# Editing an antibody against the HPr serine kinase N terminus

Our target is the N terminus of bacterial HPr serine kinase: MNLKEICEVIGAKVVCGEKLLGTEIEFAFSSDLMSDVLTVQCDNLLLITGLTNLQAIRTAEMSDIPCVLFVRNKPITDEMIELAEESDIVVLQSTRSLFFVTGELYKVGLKPVY

We start from this antibody Fv, its heavy chain (HC) and light chain (LC) each numbered sequentially: VH: QVQLQESGPGLVKPSETLSLTCTVSGFPVGKNDWHWVRQAPGKGLEWLGVIEFTEETHYNTPFTSRLTISVDTSKNQFSLKLSSVTAADTAVYYCARSYVKGFDHWGQGTLVTVSS VL: EIVLTQSPDFQSVTPKEKVTITCRASQSVHLVLHWYQQKPDQSPKLLIKHASFLLSGIPSRFSGSGSGTDFTLTINSLEAEDAATYYCQQGFVYPWTFGQGTKLEIK

Predicted starting complex, target first:
């Protein structure tokens, strides 16, 4: 399922990386703890998090994660967008909770990492 | 590109075990969910079961006592064993990959006839 | 078990007409409903995933809609090559199930 289709399924907003929305995603990982995210070795991963800060983007960069979805409509700073664009990371935003977004994507067949 | 190919005997005697292998190329078998689907001549599609990337299996209700699906990562294959077959098990058997809970890749199908 | 009931079972259609095939689920499958085309002596081909997402390489005359229990496959301006049997399939809960199929023939 590519990122454009994912946005349509859950009603997410594209914050940056619109030209990369054709990127295929097979797995998702939902966590607010970036130390756990760093232990994940997985291609085609969507990171879903309520931790809306620069650290989440840096963690995605370090782990080669192509997309981060931020939940609960928290503001995304210009600094976060700049880093994501430099690293070719798509940033999505949802007004919904972590559990809602995770559950909806699980129902349509995104796989857990473990 | 992902390609799937069924292989096995085309004729099986009643009460014996139907055994098929699906050879997967272009993708590691251990990273995907693999299914068997069959189609009796002139009939619709019937889902038999799955082995998930975690190696957890789920079988359609009529087959829970007769069906085994397994994976061999060393040969990049997965397989079907259906025990105690009858003429009602005569069908074209497809192996398939699931992608977002649908089947995006199918083998070409192999006809298995159950006859004495 | 979720039963998928397609309508019609069979339809003979004039080229360039609009064709509508329905699939009704006995209980909600949310968006996890897929459409396949199967031509004689061929494997099924995935046309539409998650009710409405058209697969790459599938002609734009095919479209899908619906959610929950009621789903529709539409072929705008039918072509001769569209003569086939069409199946819906749910992947929401095990056991996964198919509809009984809809056979389209050209008049």
């Amino acid at each position: 399922m590519n990122l454009k289709e994912i946005c349509e399924v859950i009603g997410a907003k594209v914050v940056c990386g619109e030209k990369l929305l054709g990127t295929e995603i097979e797995f998702a990982f939902s966590s607010d703890l970036m130390s756990d995210v760093l232990t994940v070795q997985c291609d085609n991963l969507l990171l879903i998090t309520g931790l809306t800060n620069l650290q989440a983007i840096r963690t995605a960069e370090m782990s080669d994660i192509p997309c981060v979805l931020f939940v609960r409509n928290k503001p995304i700073t210009d600094e976060m967008i700049e880093l994501a664009e430099e690293s070719d990371i798509v940033v999505l935003q949802s007004t919904r909770s972590l559990f809602f977004v995770t559950g909806e994507l699980y129902k349509v067949g995104l796989k857990p990492v473990y | 590109q992902v390609q799937l190919q069924e292989s096995g005997p085309g004729l099986v005697k009643p009460s014996e075990t139907l055994s098929l292998t699906c050879t997967v190329s272009g993708f590691p078998v251990g990273k995907n969910d693999w299914h068997w689907v069959r189609q009796a001549p002139g009939k619709g599609l019937e889902w038999l079961g799955v082995i998930e990337f975690t190696e957890e299996t789920h079988y359609n209700t009529p087959f829970t006592s007769r069906l085994t699906i397994s994976v061999d990562t060393s040969k990049n294959q997965f397989s079907l064993k259906l025990s105690s077959v009858t003429a009602a098990d005569t069908a074209v058997y497809y192996c398939a990959r699931s992608y977002v809970k649908g089947f995006d890749h199918w083998g070409q199908g192999t006809l298995v006839t159950v006859s004495s | 078990e979720i039963v998928l009931t397609q309508s019609p079972d069979f339809q003979s259609v004039t080229p360039k007409e609009k064709v509508t095939i329905t699939c009704r689920a006995s209980q909600s499958v949310h968006l996890v409903l897929h459409w396949y085309q199967q031509k004689p002596d061929q494997s099924p081909k995935l046309l539409i995933k998650h009710a409405s997402f058209l697969l790459s390489g599938i002609p734009s005359r095919f479209s899908g809609s619906g959610s929950g229990t009621d789903f529709t496959l539409t072929i705008n301006s039918l072509e001769a090559e569209d003569a086939a049997t069409y199946y819906c399939q749910q992947g929401f809960v095990y056991p996964w199930t198919f509809g009984q199929g809809t056979k389209l023939e050209i008049k």

Every structure and every effect on binding here comes from a prediction model, not a laboratory test.

## HC Phe53 to Tyr

Carrying HC Phe53 to Tyr, the modelled complex appears more stable than the starting one. In CDR-H2, the phenylalanine rests against the target's Lys111 and Pro112. Tyrosine stays on Lys111, reaches target Phe27 and hydrogen-bonds to the Pro112 backbone, while HC Asp33 gains a salt bridge to Lys111. The added hydroxyl probably helps anchor this target loop. This variant becomes the parent, the design we build on and compare against.

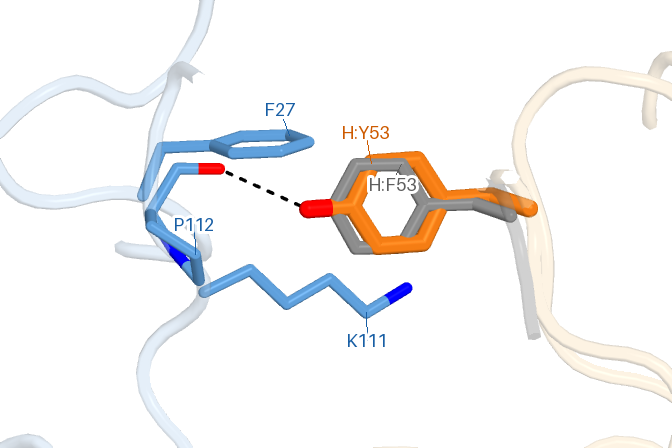
HC Phe53 to Tyr, with the old side chain gray, the new one orange, and target Phe27, Lys111 and Pro112 blue. These views use one predicted model apiece and draw its polar contacts as dashes; a bond that most other predictions lack is treated as absent in the text.

## HC Tyr53 to Val

After HC Tyr53 to Val, predicted binding deteriorates sharply. Valine keeps none of the tyrosine's contacts, presumably because it is too short. HC Asn32 picks up a hydrogen bond to target Lys111, but the HC Asp33 salt bridge goes, as do contacts from HC Tyr99 to target Met1 and from LC His30 to target Lys107. We keep the tyrosine.

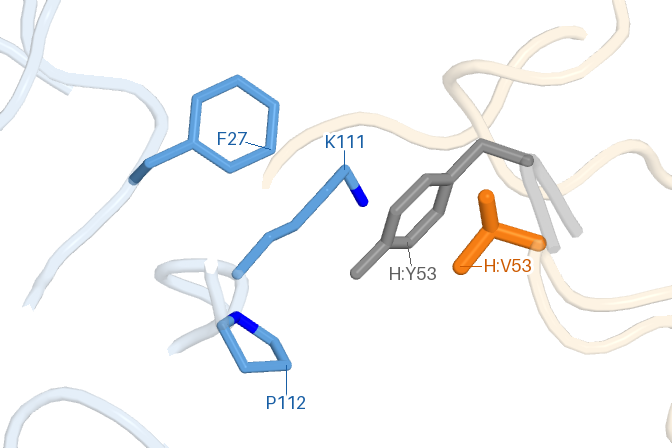
HC Tyr53 to Val, beside target Phe27, Lys111 and Pro112.

## LC Phe53 to Tyr

If we put LC Phe53 to Tyr into the parent, the target is expected to find it a much looser partner. This CDR-L2 phenylalanine lies across the target's helical Glu5, Glu8 and Val9. Tyrosine adds a hydrogen bond to Glu8 but loses Val9, which suggests that the nonpolar contact is worth more here than the polar one. Phenylalanine stays.

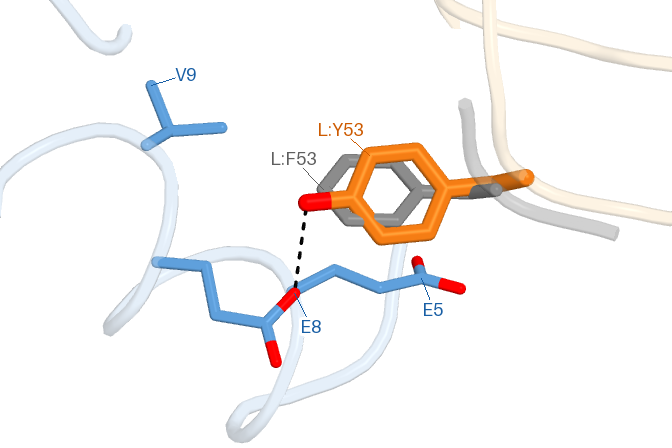
LC Phe53 to Tyr, beside target Glu5, Glu8 and Val9.

## LC Lys49 to Glu

The LC Lys49 to Glu variant is predicted to bind far less tightly than the parent. Although it belongs to the framework, the lysine forms a salt bridge with target Glu5. The glutamate cannot be placed reliably, so we can only infer the cause: an attraction gives way to two negative charges facing each other. We keep the lysine.

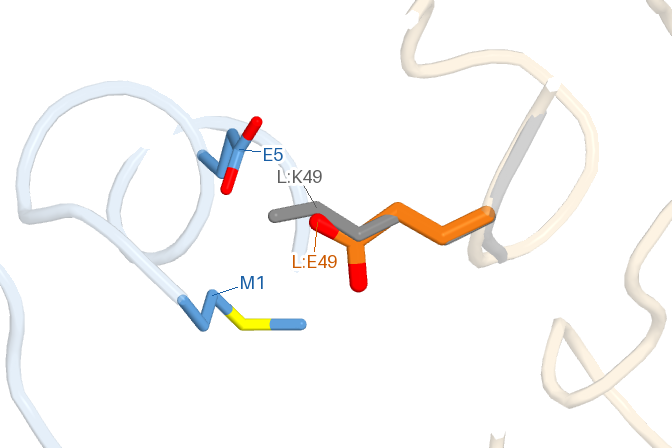
LC Lys49 to Glu, laid onto the parent's pose, with target Met1 and Glu5.

## HC Gly102 to Ser

As for HC Gly102 to Ser, computed binding improves. Neither residue holds a lasting contact with the target from this CDR-H3 position, and HC Tyr99 even stops leaning on target Met1, so the contacts do not explain the gain. Serine, being less flexible than glycine, may steady the loop. This variant is our new parent.

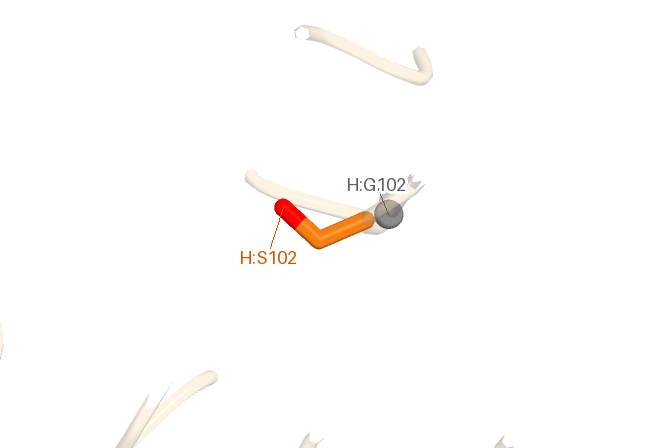
HC Gly102 to Ser, with no target residue near enough to draw.

## HC Tyr99 to Phe

Predicted binding strength for HC Tyr99 to Phe seems level with the parent's. This CDR-H3 tyrosine hydrogen-bonds to the target's Met1 backbone and Glu24, and rests against its Glu26. Phenylalanine gives up both bonds but lies against both glutamates, while HC Lys101 slips off target Val108. The hydroxyl looks dispensable as long as the ring remains. With nothing gained, the parent stands.

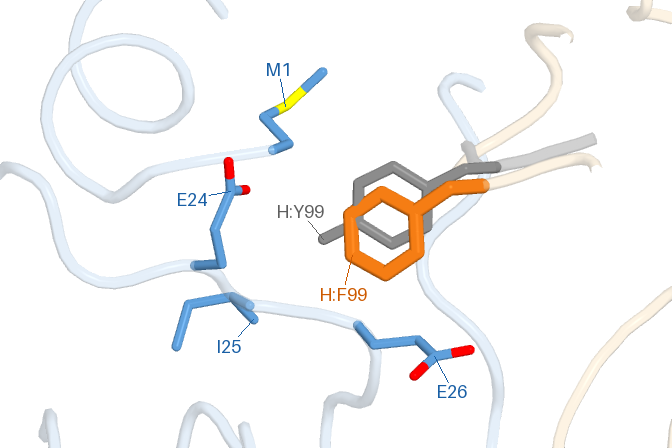
HC Tyr99 to Phe, beside target Met1, Glu24, Ile25 and Glu26.

## HC Ser98 to Glu

With HC Ser98 to Glu, the modelled complex appears about as stable as the parent's. The serine, also in CDR-H3, has no regular partner on the target, and glutamate only grazes target Lys111, apparently too little for the opposite charges to pay off. HC Tyr99 trades its contact with target Glu26 for one with Glu24, and HC Val100 and HC Lys101 lose target Met1 and Val108, respectively. We stay with serine.

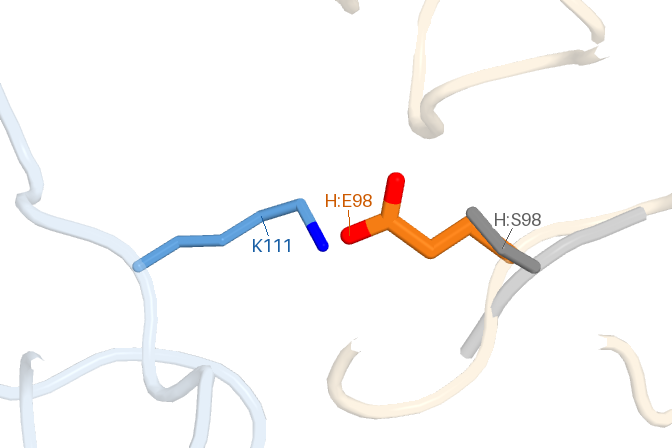
HC Ser98 to Glu, beside target Lys111.

## HC Lys101 to Phe

Following HC Lys101 to Phe, predicted binding falls steeply. In the parent, this CDR-H3 lysine hydrogen-bonds to the backbone of target Lys107 and lies along Val108 and Gly109, where a target helix ends. The phenylalanine's position is uncertain, but a rigid ring cannot donate that bond and may fit poorly where a flexible chain lay. The lysine stays.

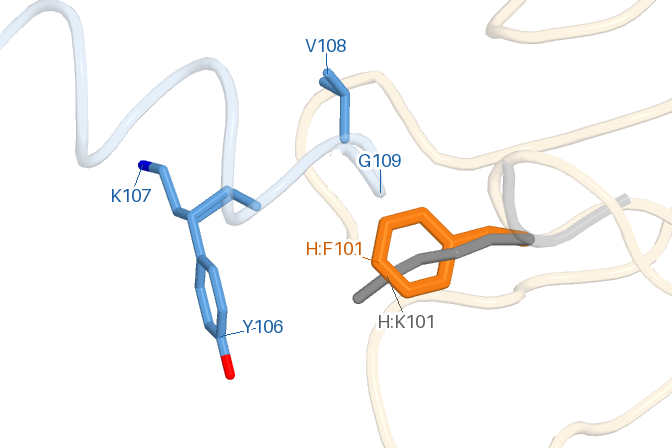
HC Lys101 to Phe, laid onto the parent's pose, with target Tyr106, Lys107, Val108 and Gly109.

## HC Asp33 to Ser

Change HC Asp33 to Ser, and the target is expected to find the antibody a looser partner. The CDR-H1 aspartate forms a salt bridge with target Lys111, whereas neutral serine makes no persistent contact. HC Tyr99 gains a contact with target Glu24 and HC Val100 loses one with target Met1, but the missing charge pair is the likeliest cause. We keep the aspartate.

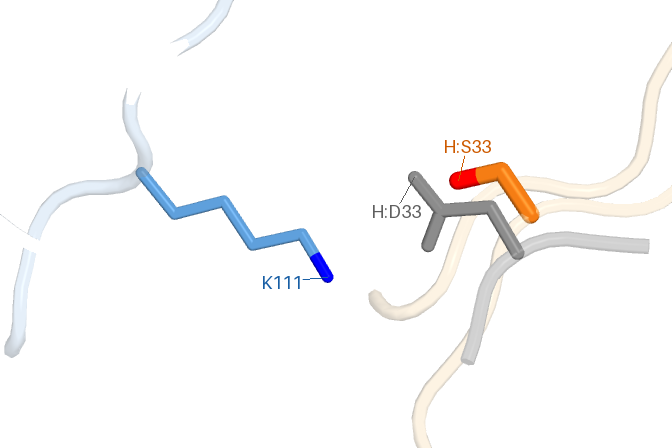
HC Asp33 to Ser, beside target Lys111.

## LC Leu31 to Phe

The LC Leu31 to Phe variant is computed to bind much less tightly than the parent. From CDR-L1, leucine makes a nonpolar contact with target Val9. Phenylalanine finds no stable hold on the target, and HC Lys101 loses target Val108. Both side chains are hydrophobic, so shape is probably what matters. Leucine remains.

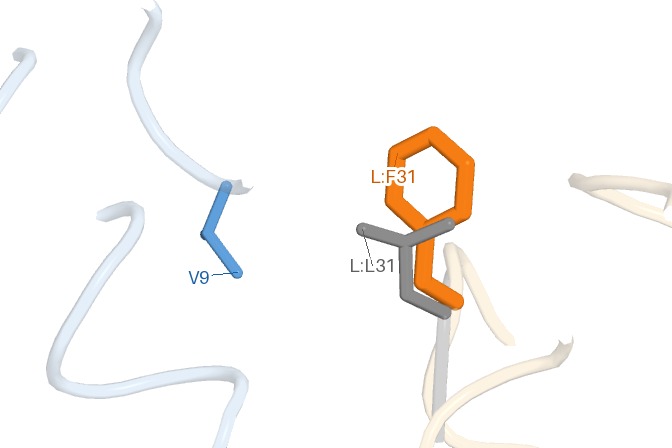
LC Leu31 to Phe, beside target Val9.

## LC His30 to Tyr

With LC His30 to Tyr, modelled binding improves. This CDR-L1 histidine hydrogen-bonds to target Glu104 and sits against Lys107. Tyrosine keeps that bond and spreads over the target's Glu104, Lys107 and Val108, although HC Lys101 gives up its own contact with Val108. The larger ring seems to cover more of the helix without sacrificing the polar link. We carry this variant forward as the parent.

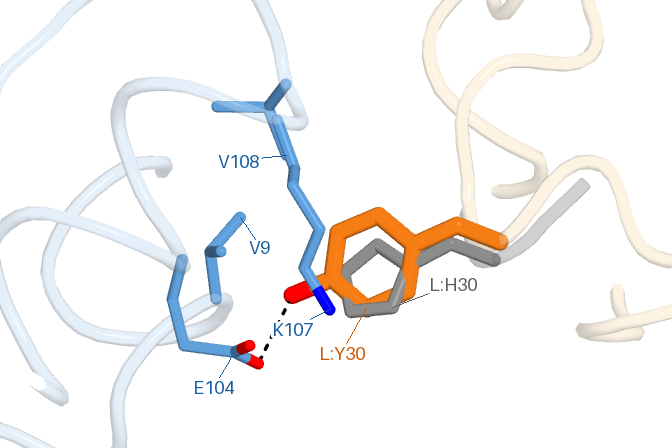
LC His30 to Tyr, beside target Val9, Glu104, Lys107 and Val108.

## HC Tyr99 to Asn

Predicted binding strength for HC Tyr99 to Asn comes out lower than the parent's. The tyrosine's bonds to target Met1 and Glu24 and its contact with Glu26 shrink to a faint touch on Met1, and LC Leu31 loses target Val9. Since phenylalanine is tolerated here, the ring's reach and surface probably matter more than polarity. We keep the tyrosine.

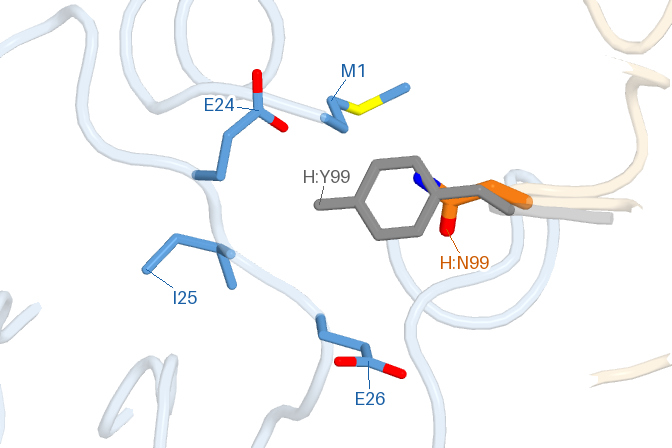
HC Tyr99 to Asn, beside target Met1, Glu24, Ile25 and Glu26.

## LC Val32 to Met

Carrying LC Val32 to Met, the computed complex appears far less stable than the parent's. The CDR-L1 valine only brushes target Lys107 and Val108. Methionine presses against both, and HC Tyr99 gains a contact with target Met1. But look at the cost: LC Tyr30 loses its hydrogen bond to target Glu104, HC Tyr53 leaves target Phe27, and HC Val100 leaves target Gly109. The longer side chain may push the interface out of register. Valine stays.

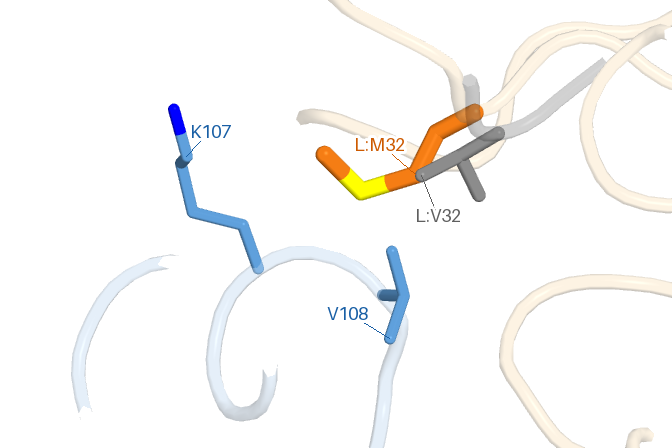
LC Val32 to Met, beside target Lys107 and Val108.

## HC Asp33 to Ser, alongside LC Tyr30

After HC Asp33 to Ser, now in the parent carrying LC Tyr30, predicted binding deteriorates again. The salt bridge to target Lys111 disappears, and serine puts nothing in its place. HC Tyr53 also loses target Phe27, and HC Val100 loses target Met1 and Gly109. A setback in both backgrounds strengthens the case for the charge pair, so the aspartate remains.

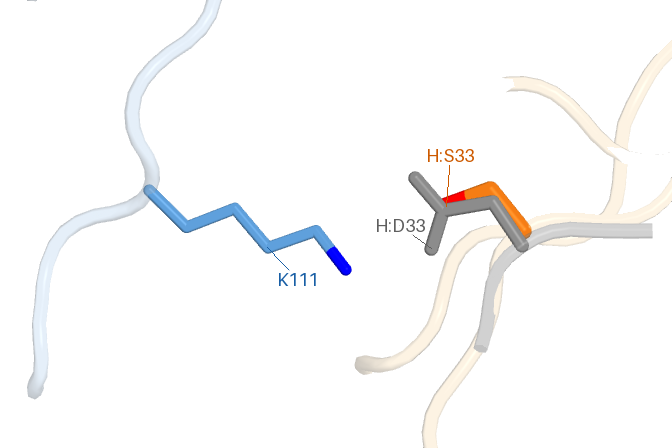
HC Asp33 to Ser, shown with target Lys111.

## HC Tyr53 to Gln

If we introduce HC Tyr53 to Gln, the target is expected to find an essentially unchanged partner. The tyrosine's contacts with target Phe27, Lys111 and Pro112 give way to a hydrogen bond with Lys111. Set beside phenylalanine and valine, this suggests that the position rewards a side chain able to reach the target loop and hydrogen-bond to it, aromatic or not. The parent keeps its tyrosine.

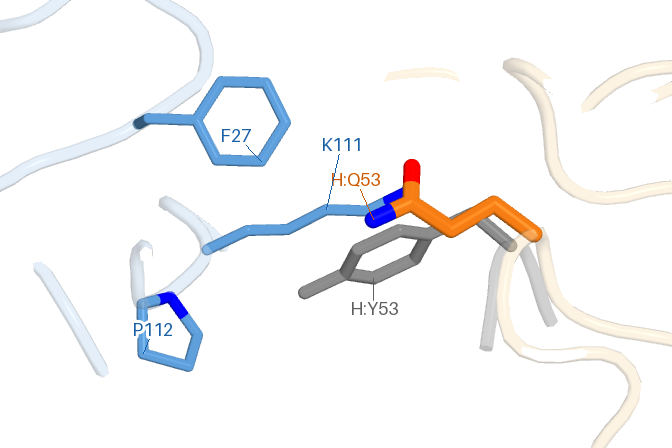
HC Tyr53 to Gln, beside target Phe27, Lys111 and Pro112.

## LC Tyr30 to Val

The LC Tyr30 to Val variant is predicted to bind less tightly than the parent. Where tyrosine bonds to target Glu104 and covers the helix through Val108, valine merely skims target Lys107, and LC Leu31 loses target Val9. It seems to lack both the reach and the polar group that histidine and tyrosine offer. We retain the tyrosine.

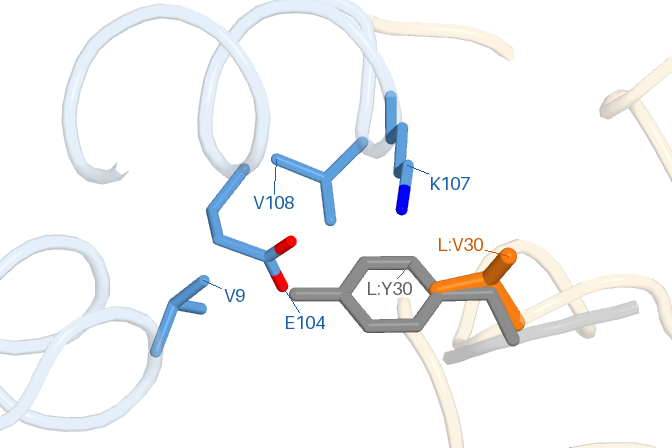
LC Tyr30 to Val, beside target Val9, Glu104, Lys107 and Val108.

## HC Phe53 to Tyr, HC Gly102 to Ser and LC His30 to Tyr together

The best design carries these three edits and has a confidently modelled interface. It is predicted to bind far better than the start, and here is its sequence: VH: QVQLQESGPGLVKPSETLSLTCTVSGFPVGKNDWHWVRQAPGKGLEWLGVIEYTEETHYNTPFTSRLTISVDTSKNQFSLKLSSVTAADTAVYYCARSYVKSFDHWGQGTLVTVSS VL: EIVLTQSPDFQSVTPKEKVTITCRASQSVYLVLHWYQQKPDQSPKLLIKHASFLLSGIPSRFSGSGSGTDFTLTINSLEAEDAATYYCQQGFVYPWTFGQGTKLEIK

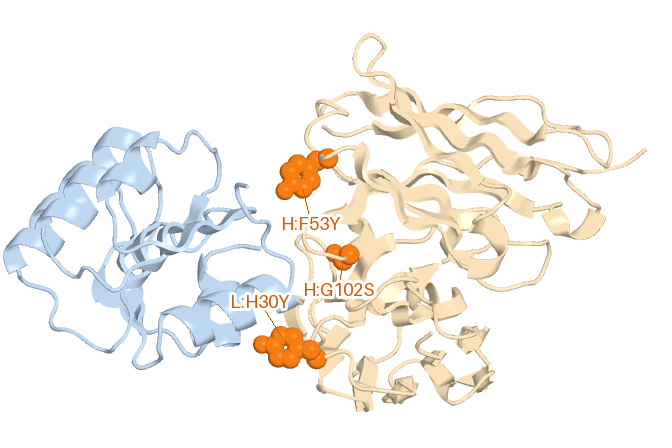
The whole final complex, with the target pale blue, the binder pale orange, and the side chains that differ from the start as orange spheres.

So what does this target want from a binder? At its Lys111 and Pro112 loop, the predictions favor a negative charge at HC 33 and a long hydrogen-bonding side chain, tyrosine or glutamine, at HC 53. Near its Glu24 and Glu26, they favor an aromatic ring at HC 99. Along its stretch from Glu104 to Gly109, they prefer tyrosine at LC 30 and lysine at HC 101, with serine just off the interface at HC 102. Its helix bearing Glu5, Glu8 and Val9 is best met by a positive charge at LC 49, phenylalanine at LC 53 and leucine at LC 31. HC Val100, LC His50 and LC Phe92 also contact the target, though no variant tests them.

The predictions argue against short side chains at HC 53, HC 99 and LC 30, against removing the charge at HC 33 or reversing it at LC 49, and against a hydroxyl on LC Phe53. They also disfavor extra bulk at LC 31, LC 32 and HC 101. An added contact seems to help only when the rest of the interface can accommodate it.